# Varying a nanobody against a Zymomonas antibiotic biosynthesis monooxygenase

The target is an antibiotic biosynthesis monooxygenase from Zymomonas.

Target sequence: MTNAIDIVASVQAKEGHEAEVEKIMKAAVPPSRAEAGNVKYDVHKDLQHKGHFVFIERWANNAAIGEHGATPHFQKLVHDLEPISDGLDVVFLECLTEKSLA

Starting nanobody, numbered sequentially rather than by an antibody scheme: EVQLVESGGGVVQPGRSLRLSCAASGFTIRYYAMHWVRQAPGKGLEWIGNILGLGLIDYNPSLKSLVTISRDDSTNTLYLQMNSLRAEDTAIYYCARSARHSGLNGIDYWGKGTLVTVSS

Modelled complex:
Amino acid sequence: MTNAIDIVASVQAKEGHEAEVEKIMKAAVPPSRAEAGNVKYDVHKDLQHKGHFVFIERWANNAAIGEHGATPHFQKLVHDLEPISDGLDVVFLECLTEKSLA
Amino acid sequence: EVQLVESGGGVVQPGRSLRLSCAASGFTIRYYAMHWVRQAPGKGLEWIGNILGLGLIDYNPSLKSLVTISRDDSTNTLYLQMNSLRAEDTAIYYCARSARHSGLNGIDYWGKGTLVTVSS
């Protein structure tokens, strides 16, 4: 436990831009993992829908999420995705089954 | 109970600046899309912009140079900074909330609005 917050952030690439979106999203992983408040940050390809990619993330608290949103690497991610995707669709989640002493 | 309460409206002279506040209660504003919308007398609703949970901000292109949206998560408050106000900016200004799932539409709660009158 903790006040940890999970995030699922989805991106649908525009047709013909799938590889570029994948590259951009992968490039965001190392700097995001380097943030002090990041617990988990992974990008996934949707096995059922072409060009659909998903970040699955965990952050220590709300303040960590705010800091992430303000980083240059997050701002670059959003800027680079804008012309070739439908943008980020973000869901904030509380894990209902997390052990408090994981 | 979800509540949105705007404040900071009033009469201002053209060319001046004004900051509006929207105090939210009954929910955490970081988890929603928060919008500013205005309605000039006798006109339809005009979307000003929104701010999303990760701090992503989108503006109506025609207003982008004149407005700034911000949010203070510690006080659960949304702000609208307006600069270089003109007579055509006279309107009732609303803050509004939309659920994440719709992306663009889905405003489910509106504030009561705060009147801004730009007049010499």

Every structure and every verdict on binding here comes from computation, and none has been measured in an experiment.

## The CDR2 and CDR1 loops

The first step mutates the binder's leucine 56 to tyrosine, in CDR2, and the prediction stays about the same. Neither version settles into a reliable position on the target, so there are no trustworthy contacts to compare. The starting sequence remains the best design so far.

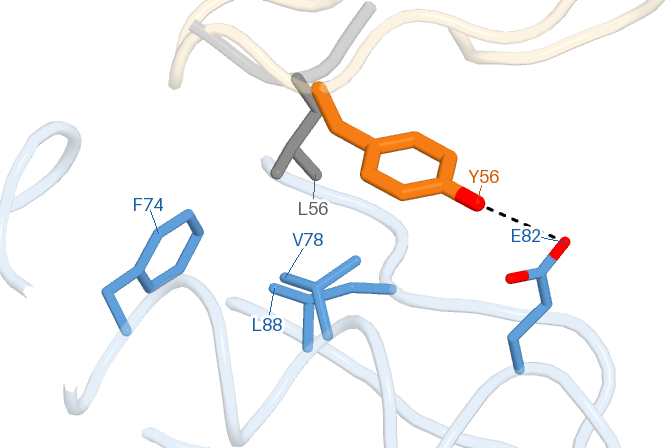
Leucine 56 to tyrosine, with the old side chain in gray, the new one in orange, and target residues Phe74, Val78, Glu82 and Leu88 in blue. Only one of the repeated predictions is pictured each time, with dashes for its possible hydrogen bonds; the text goes by what most predictions agree on, which may be fewer bonds.

In CDR1, mutating arginine 30 to phenylalanine brings a large predicted gain. The nanobody now adopts a defined pose, with Phe30 resting against the target's helical residues Asn62 and Ile65 and its strand residue Phe92. This largely nonpolar patch probably accepts a hydrophobic ring more readily than a charged arginine, which is costly to pull out of water. Phe30 is carried forward.

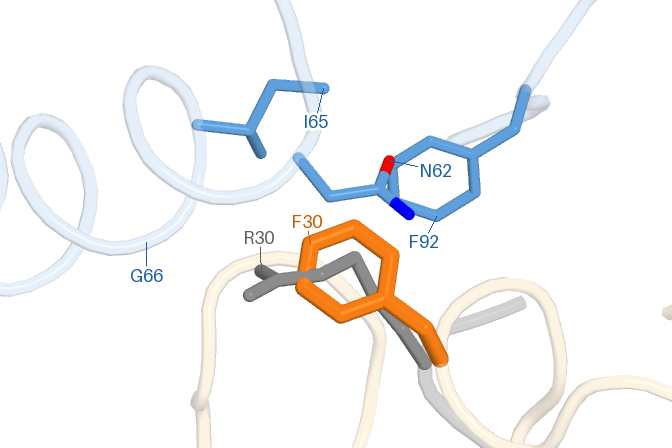
Arginine 30 to phenylalanine, shown with target residues Asn62, Ile65, Gly66 and Phe92.

## CDR3 and the strand around target Asp89

Next comes histidine 101 to tyrosine, in CDR3, and the modelled interface deteriorates. His101 only grazes the target's Asp89, while Tyr101 makes no consistent contact at all. The smaller ring may sit more comfortably beside that acidic residue, although so faint a contact is thin evidence. His101 stays.

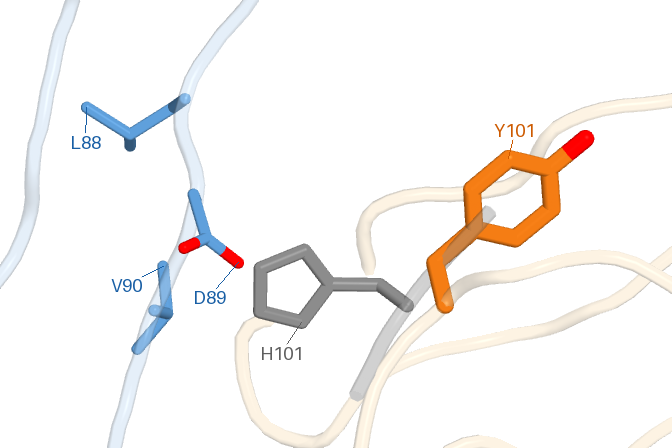
Histidine 101 to tyrosine, shown with target residues Leu88, Asp89 and Val90.

Changing the neighboring arginine 100 to tryptophan leaves the prediction essentially level. Arg100 forms a salt bridge with the target's Asp89. Trp100 instead hydrogen-bonds to the backbone of target Leu88 and lies against Asp89, Val90 and Phe92. The new interactions seem to offset the lost charge pair without surpassing it, and the best design so far keeps Arg100.

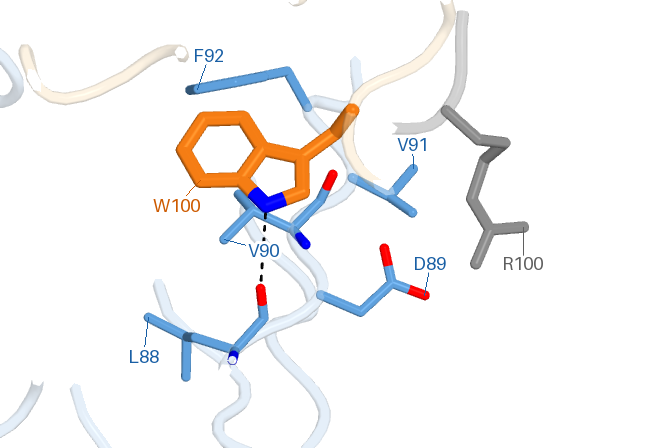
Arginine 100 to tryptophan, with the target's stretch from Leu88 to Phe92.

## CDR1 and CDR2 along the target's helical surface

When a step in CDR1 turns tyrosine 31 to tryptophan, the result is a predicted loss. Both rings contact the target's Ile5, Asn62 and Phe92, but only tyrosine hydrogen-bonds to Asn62. The binder's Arg100 picks up a contact with target Val91, apparently too little to compensate. The tyrosine hydroxyl looks useful here, and Tyr31 is retained.

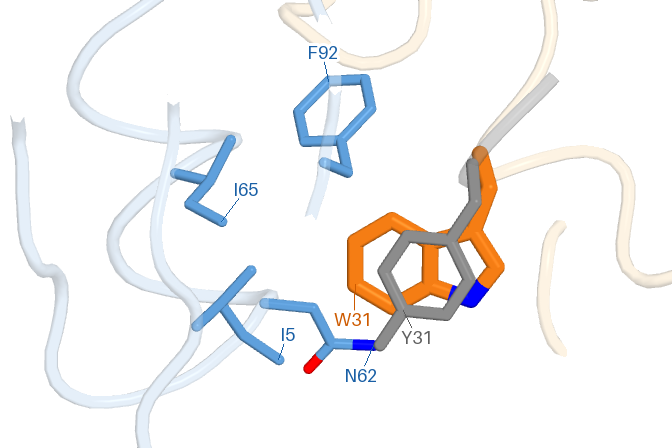
Tyrosine 31 to tryptophan, shown with target residues Ile5, Asn62, Ile65 and Phe92.

Mutating phenylalanine 30 to methionine makes little predicted difference. Met30 covers the same target residues, Asn62, Ile65 and Phe92, though the binder's Leu54 loses touch with Ile65. Since a flexible nonpolar chain does about as well as a ring, hydrophobic bulk may matter more than aromaticity at this position. Phe30 stays in place.

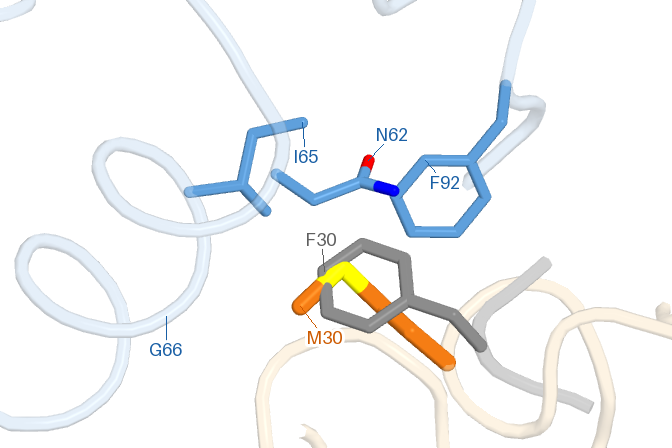
Phenylalanine 30 to methionine, with the target's Asn62, Ile65, Gly66 and Phe92.

With leucine 54 to serine, in CDR2, the modelled interface deteriorates sharply. Leu54 nestles among the target's helical residues Ile65, Gly69 and Phe74 and reaches Val90 on the strand. With serine there, the nanobody no longer has a dependable pose. A small polar side chain presumably cannot fill this greasy space, which suggests that Leu54 acts as an anchor. The mutation is dropped.

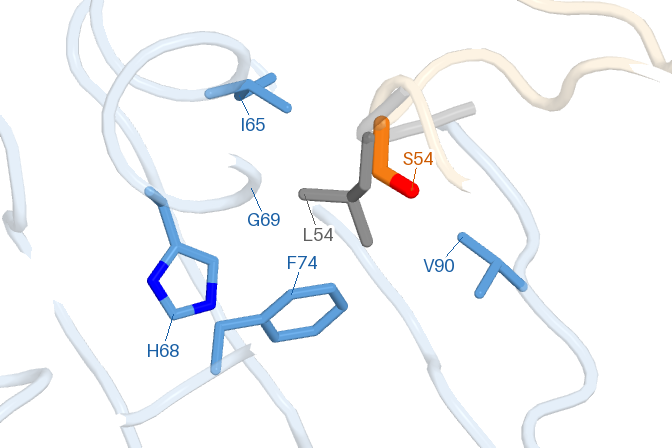
Leucine 54 to serine, with the variant laid onto the earlier design's pose beside target residues Ile65, His68, Gly69, Phe74 and Val90.

Back in CDR1, tyrosine 31 to arginine produces a large predicted loss. Tyr31 lies against the target's Ile5 and Phe92 and hydrogen-bonds to Asn62, whereas the arginine variant cannot be placed with any certainty. Arginine can donate hydrogen bonds too, but its charge is probably unwelcome next to those nonpolar side chains. The best design so far is unchanged.

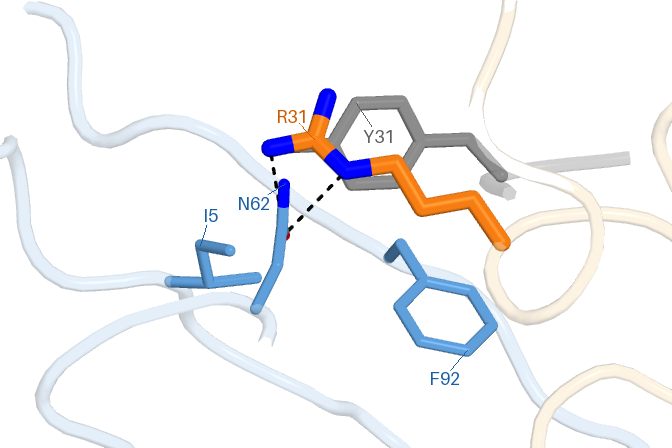
Tyrosine 31 to arginine, shown with target residues Ile5, Asn62 and Phe92.

Another step changes tyrosine 31 to isoleucine, and the modelled interface deteriorates severely. The defined pose over the target's Ile5, Asn62 and Phe92 disappears again. Hydrophobicity alone therefore seems insufficient, as a short, branched side chain offers neither the flat face of a ring nor a polar tip to reach Asn62. Tyr31 is kept.

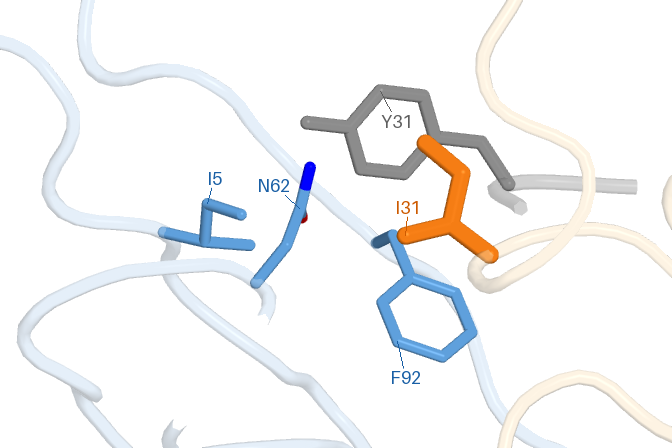
Tyrosine 31 to isoleucine, with the target's Ile5, Asn62 and Phe92.

## The target's backbone and side chains around Leu88

Mutating alanine 33 to tyrosine, in CDR1, improves the modelled interface. Ala33 has no lasting contact with the target, while Tyr33 reaches across to hydrogen-bond with the backbone of Leu88 and Val90. CDR2 gains contacts too: the binder's Leu52 now meets target Val90 and Phe92, and its Leu56 meets target Leu88.

A tyrosine hydroxyl can both donate and accept hydrogen bonds, which suits exposed backbone. The gain may come from those bonds, from the closer seating of CDR2, or from both. Tyr33 joins Phe30 in the best design so far.

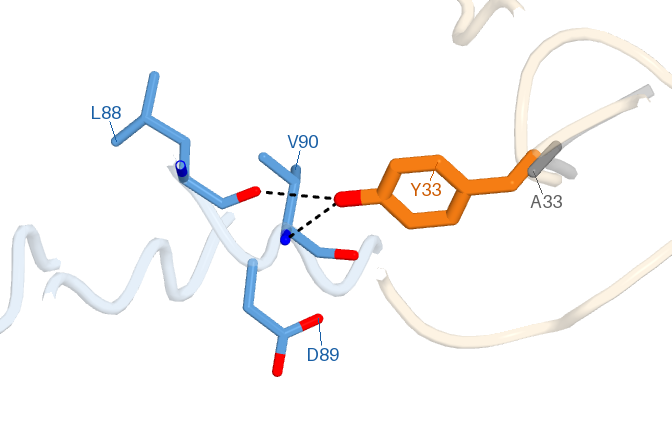
Alanine 33 to tyrosine, shown with target residues Leu88, Asp89 and Val90.

In CDR2, leucine 56 to tryptophan gives a predicted loss. Leu56 fits against a hydrophobic cluster formed by the target's Phe74, Val78 and Leu88. Trp56 keeps Val78 and Leu88 but misses Phe74, and the binder's Phe30 slips off target Phe92. The broad, rigid ring may fit this surface awkwardly and shift the nanobody. Leu56 remains.

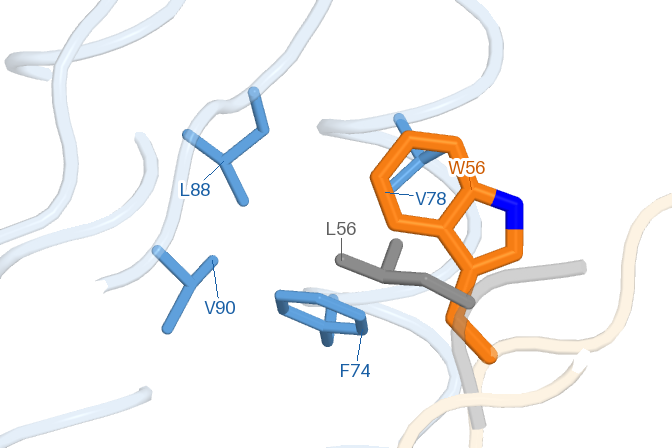
Leucine 56 to tryptophan, with the target's Phe74, Val78, Leu88 and Val90.

## Around target Asn62 and Phe92

The step from phenylalanine 30 to tyrosine leaves the modelled interface about as good as before. Tyr30 still leans on the target's Ile65 and Phe92, though no longer on Asn62. As with methionine, the position appears to tolerate different large, uncharged side chains. The added hydroxyl brings no evident benefit, so Phe30 is retained.

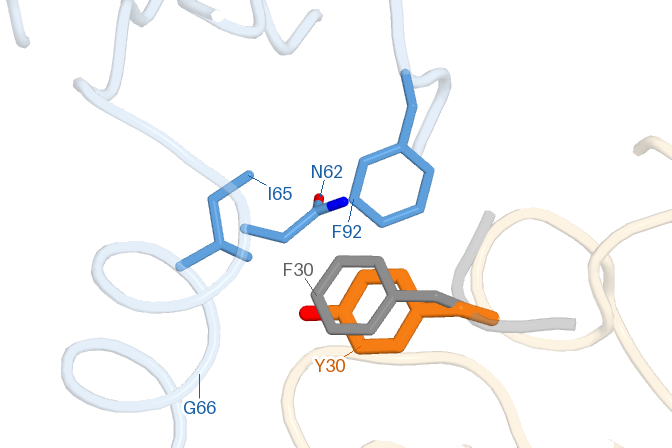
Phenylalanine 30 to tyrosine, shown with target residues Asn62, Ile65, Gly66 and Phe92.

Changing glycine 53 to serine, in CDR2, yields a predicted gain. The contacts do not explain it: Gly53 merely brushes the target's Gly66, Ser53 merely brushes Phe92, and the binder's Phe30 gives up its own contact with Phe92. Serine allows fewer backbone conformations than glycine and might steady the loop between Leu52 and Leu54, but that is conjecture. Ser53 is carried forward with Phe30 and Tyr33.

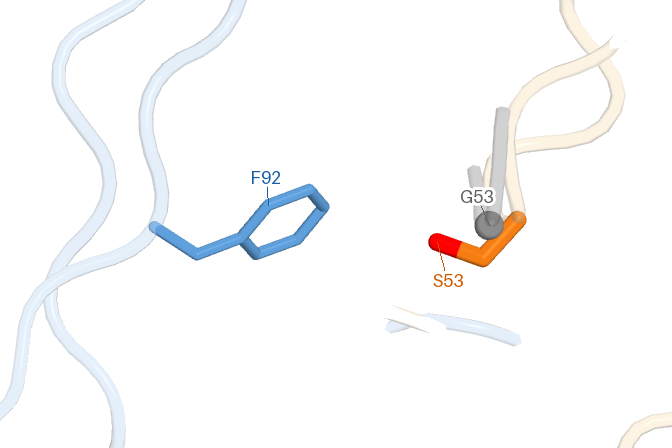
Glycine 53 to serine, shown with the target's Phe92.

With tyrosine 31 to aspartate, in CDR1, the predicted loss is large. In the best design so far, Tyr31 hydrogen-bonds to the target's Asn62 and presses against both that residue and Phe92. Asp31 manages only a glancing touch on Phe92, and is probably too short and too strongly hydrated to stand in for the ring. Tryptophan costs less than arginine, isoleucine or aspartate, which points to an aromatic preference here. Tyr31 stays.

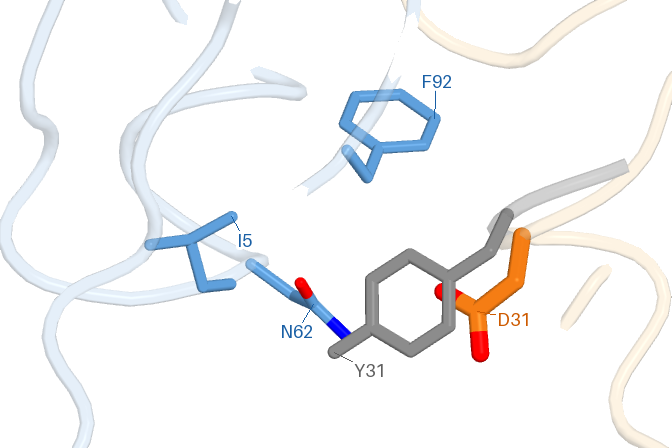
Tyrosine 31 to aspartate, with target residues Ile5, Asn62 and Phe92.

## CDR3 and CDR2 at target Val90

Mutating alanine 99 to serine, in CDR3, has no appreciable effect on the prediction. Either residue just skims the target's Val90, and the new hydroxyl finds no partner on the target. A swap between small side chains with so little contact plausibly changes very little. The design keeps Ala99.

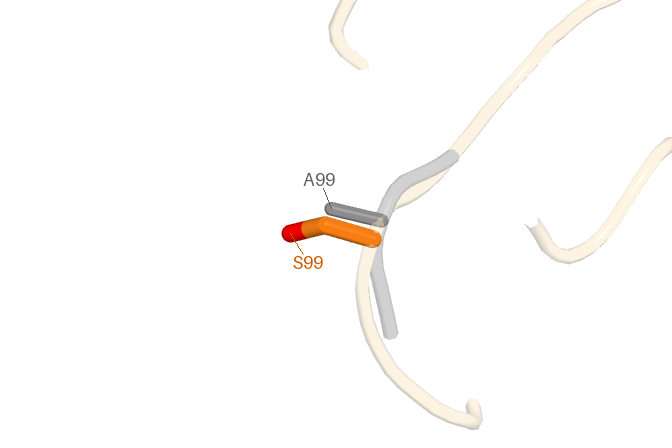
Alanine 99 to serine, with no target residue close enough to be drawn.

When leucine 52 is mutated to methionine, in CDR2, the modelled interface deteriorates. Both side chains sit against the target's Val90 and Phe92, so the local contacts offer no clear explanation. Elsewhere, the binder's Arg100 loses its contact with target Val91. Branched leucine may hold the nanobody against the strand more precisely than flexible methionine does, and Leu52 is kept.

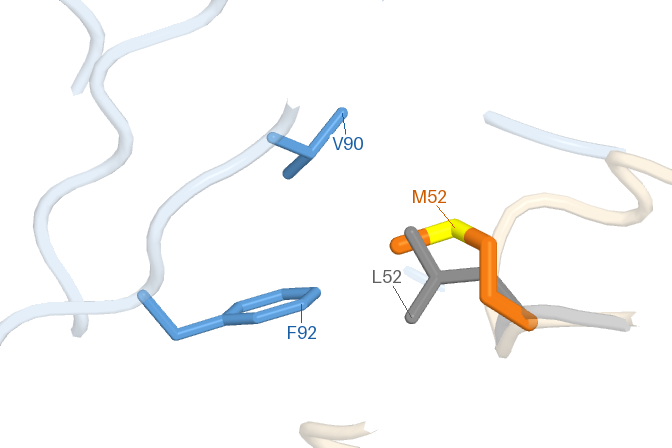
Leucine 52 to methionine, shown with target residues Val90 and Phe92.

At the same position, leucine 52 to tyrosine brings a predicted loss. Tyr52 maintains contact with the target's Val90 and Phe92 and adds a hydrogen bond to the Val90 backbone, while the binder's Phe30 and Ser53 both settle against Phe92. However, Tyr33 loses its own bond to that backbone, Leu56 parts from target Leu88, and Arg100 parts from target Val91. The larger ring seems to make its contacts at the expense of more useful ones, and the mutation is not adopted.

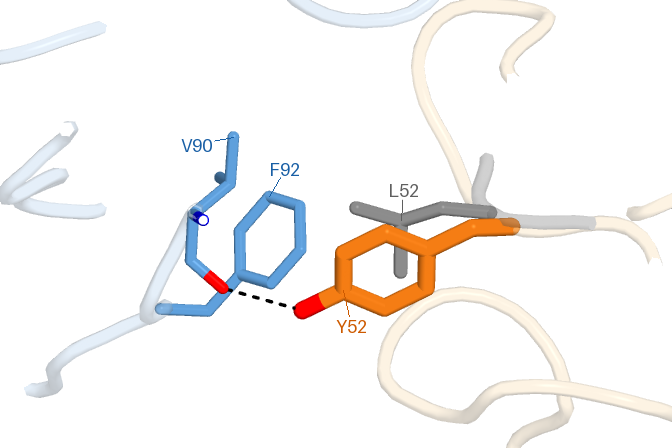
Leucine 52 to tyrosine, with the target's Val90 and Phe92.

## The interface as a whole

The best design overall combines arginine 30 to phenylalanine, alanine 33 to tyrosine and glycine 53 to serine. It shows a large predicted gain over the start, although confidence in its modelled interface is only moderate.

Final nanobody: EVQLVESGGGVVQPGRSLRLSCAASGFTIFYYYMHWVRQAPGKGLEWIGNILSLGLIDYNPSLKSLVTISRDDSTNTLYLQMNSLRAEDTAIYYCARSARHSGLNGIDYWGKGTLVTVSS

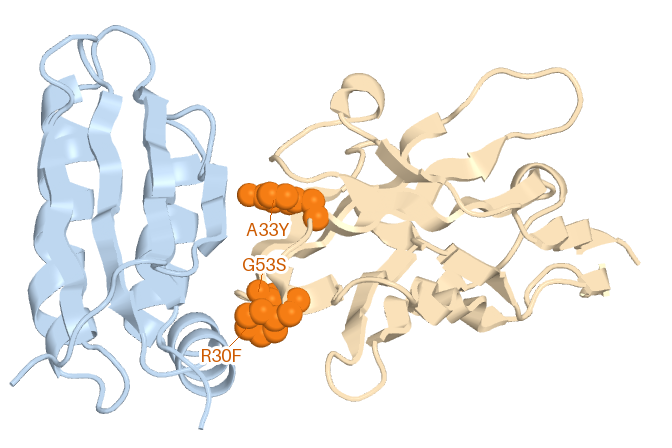
The whole final complex, with the target in pale blue, the binder in pale orange, and the side chains that differ from the start as orange spheres.

The predictions favor a binder that covers the nonpolar surface spanning the target's helices and strand, supported by well-placed polar contacts. In CDR1, that means a large, uncharged side chain at position 30 against target Ile65, where phenylalanine, methionine and tyrosine fare similarly. Position 31 is more selective, preferring a tyrosine that lies on target Phe92 and hydrogen-bonds to Asn62. Position 33 benefits from tyrosine's reach, and in the final model its hydrogen bond is to the backbone of target Val90.

In CDR2, the models favor leucines. Leu52 covers the target's Val90 and Phe92, Leu54 sits among Ile65, Phe74 and Val90, and Leu56 meets Phe74, Val78 and Leu88. Serine is preferred to glycine at position 53, for reasons that remain unclear. In CDR3, Arg100 pairs with the target's Asp89 and touches Val91, though tryptophan does about as well in an earlier design. His101 rests against Asp89 in the final model and makes a backbone hydrogen bond to it.

The predictions argue most strongly against arginine at binder position 30, a nonaromatic residue at 31 and a small polar residue such as serine at 54. They also disfavor tryptophan at 31 or 56, methionine or tyrosine at 52, and tyrosine at 101. Added bulk is expected to help where it spans a gap to the target, as at position 33, and to be a risk where a leucine already fits.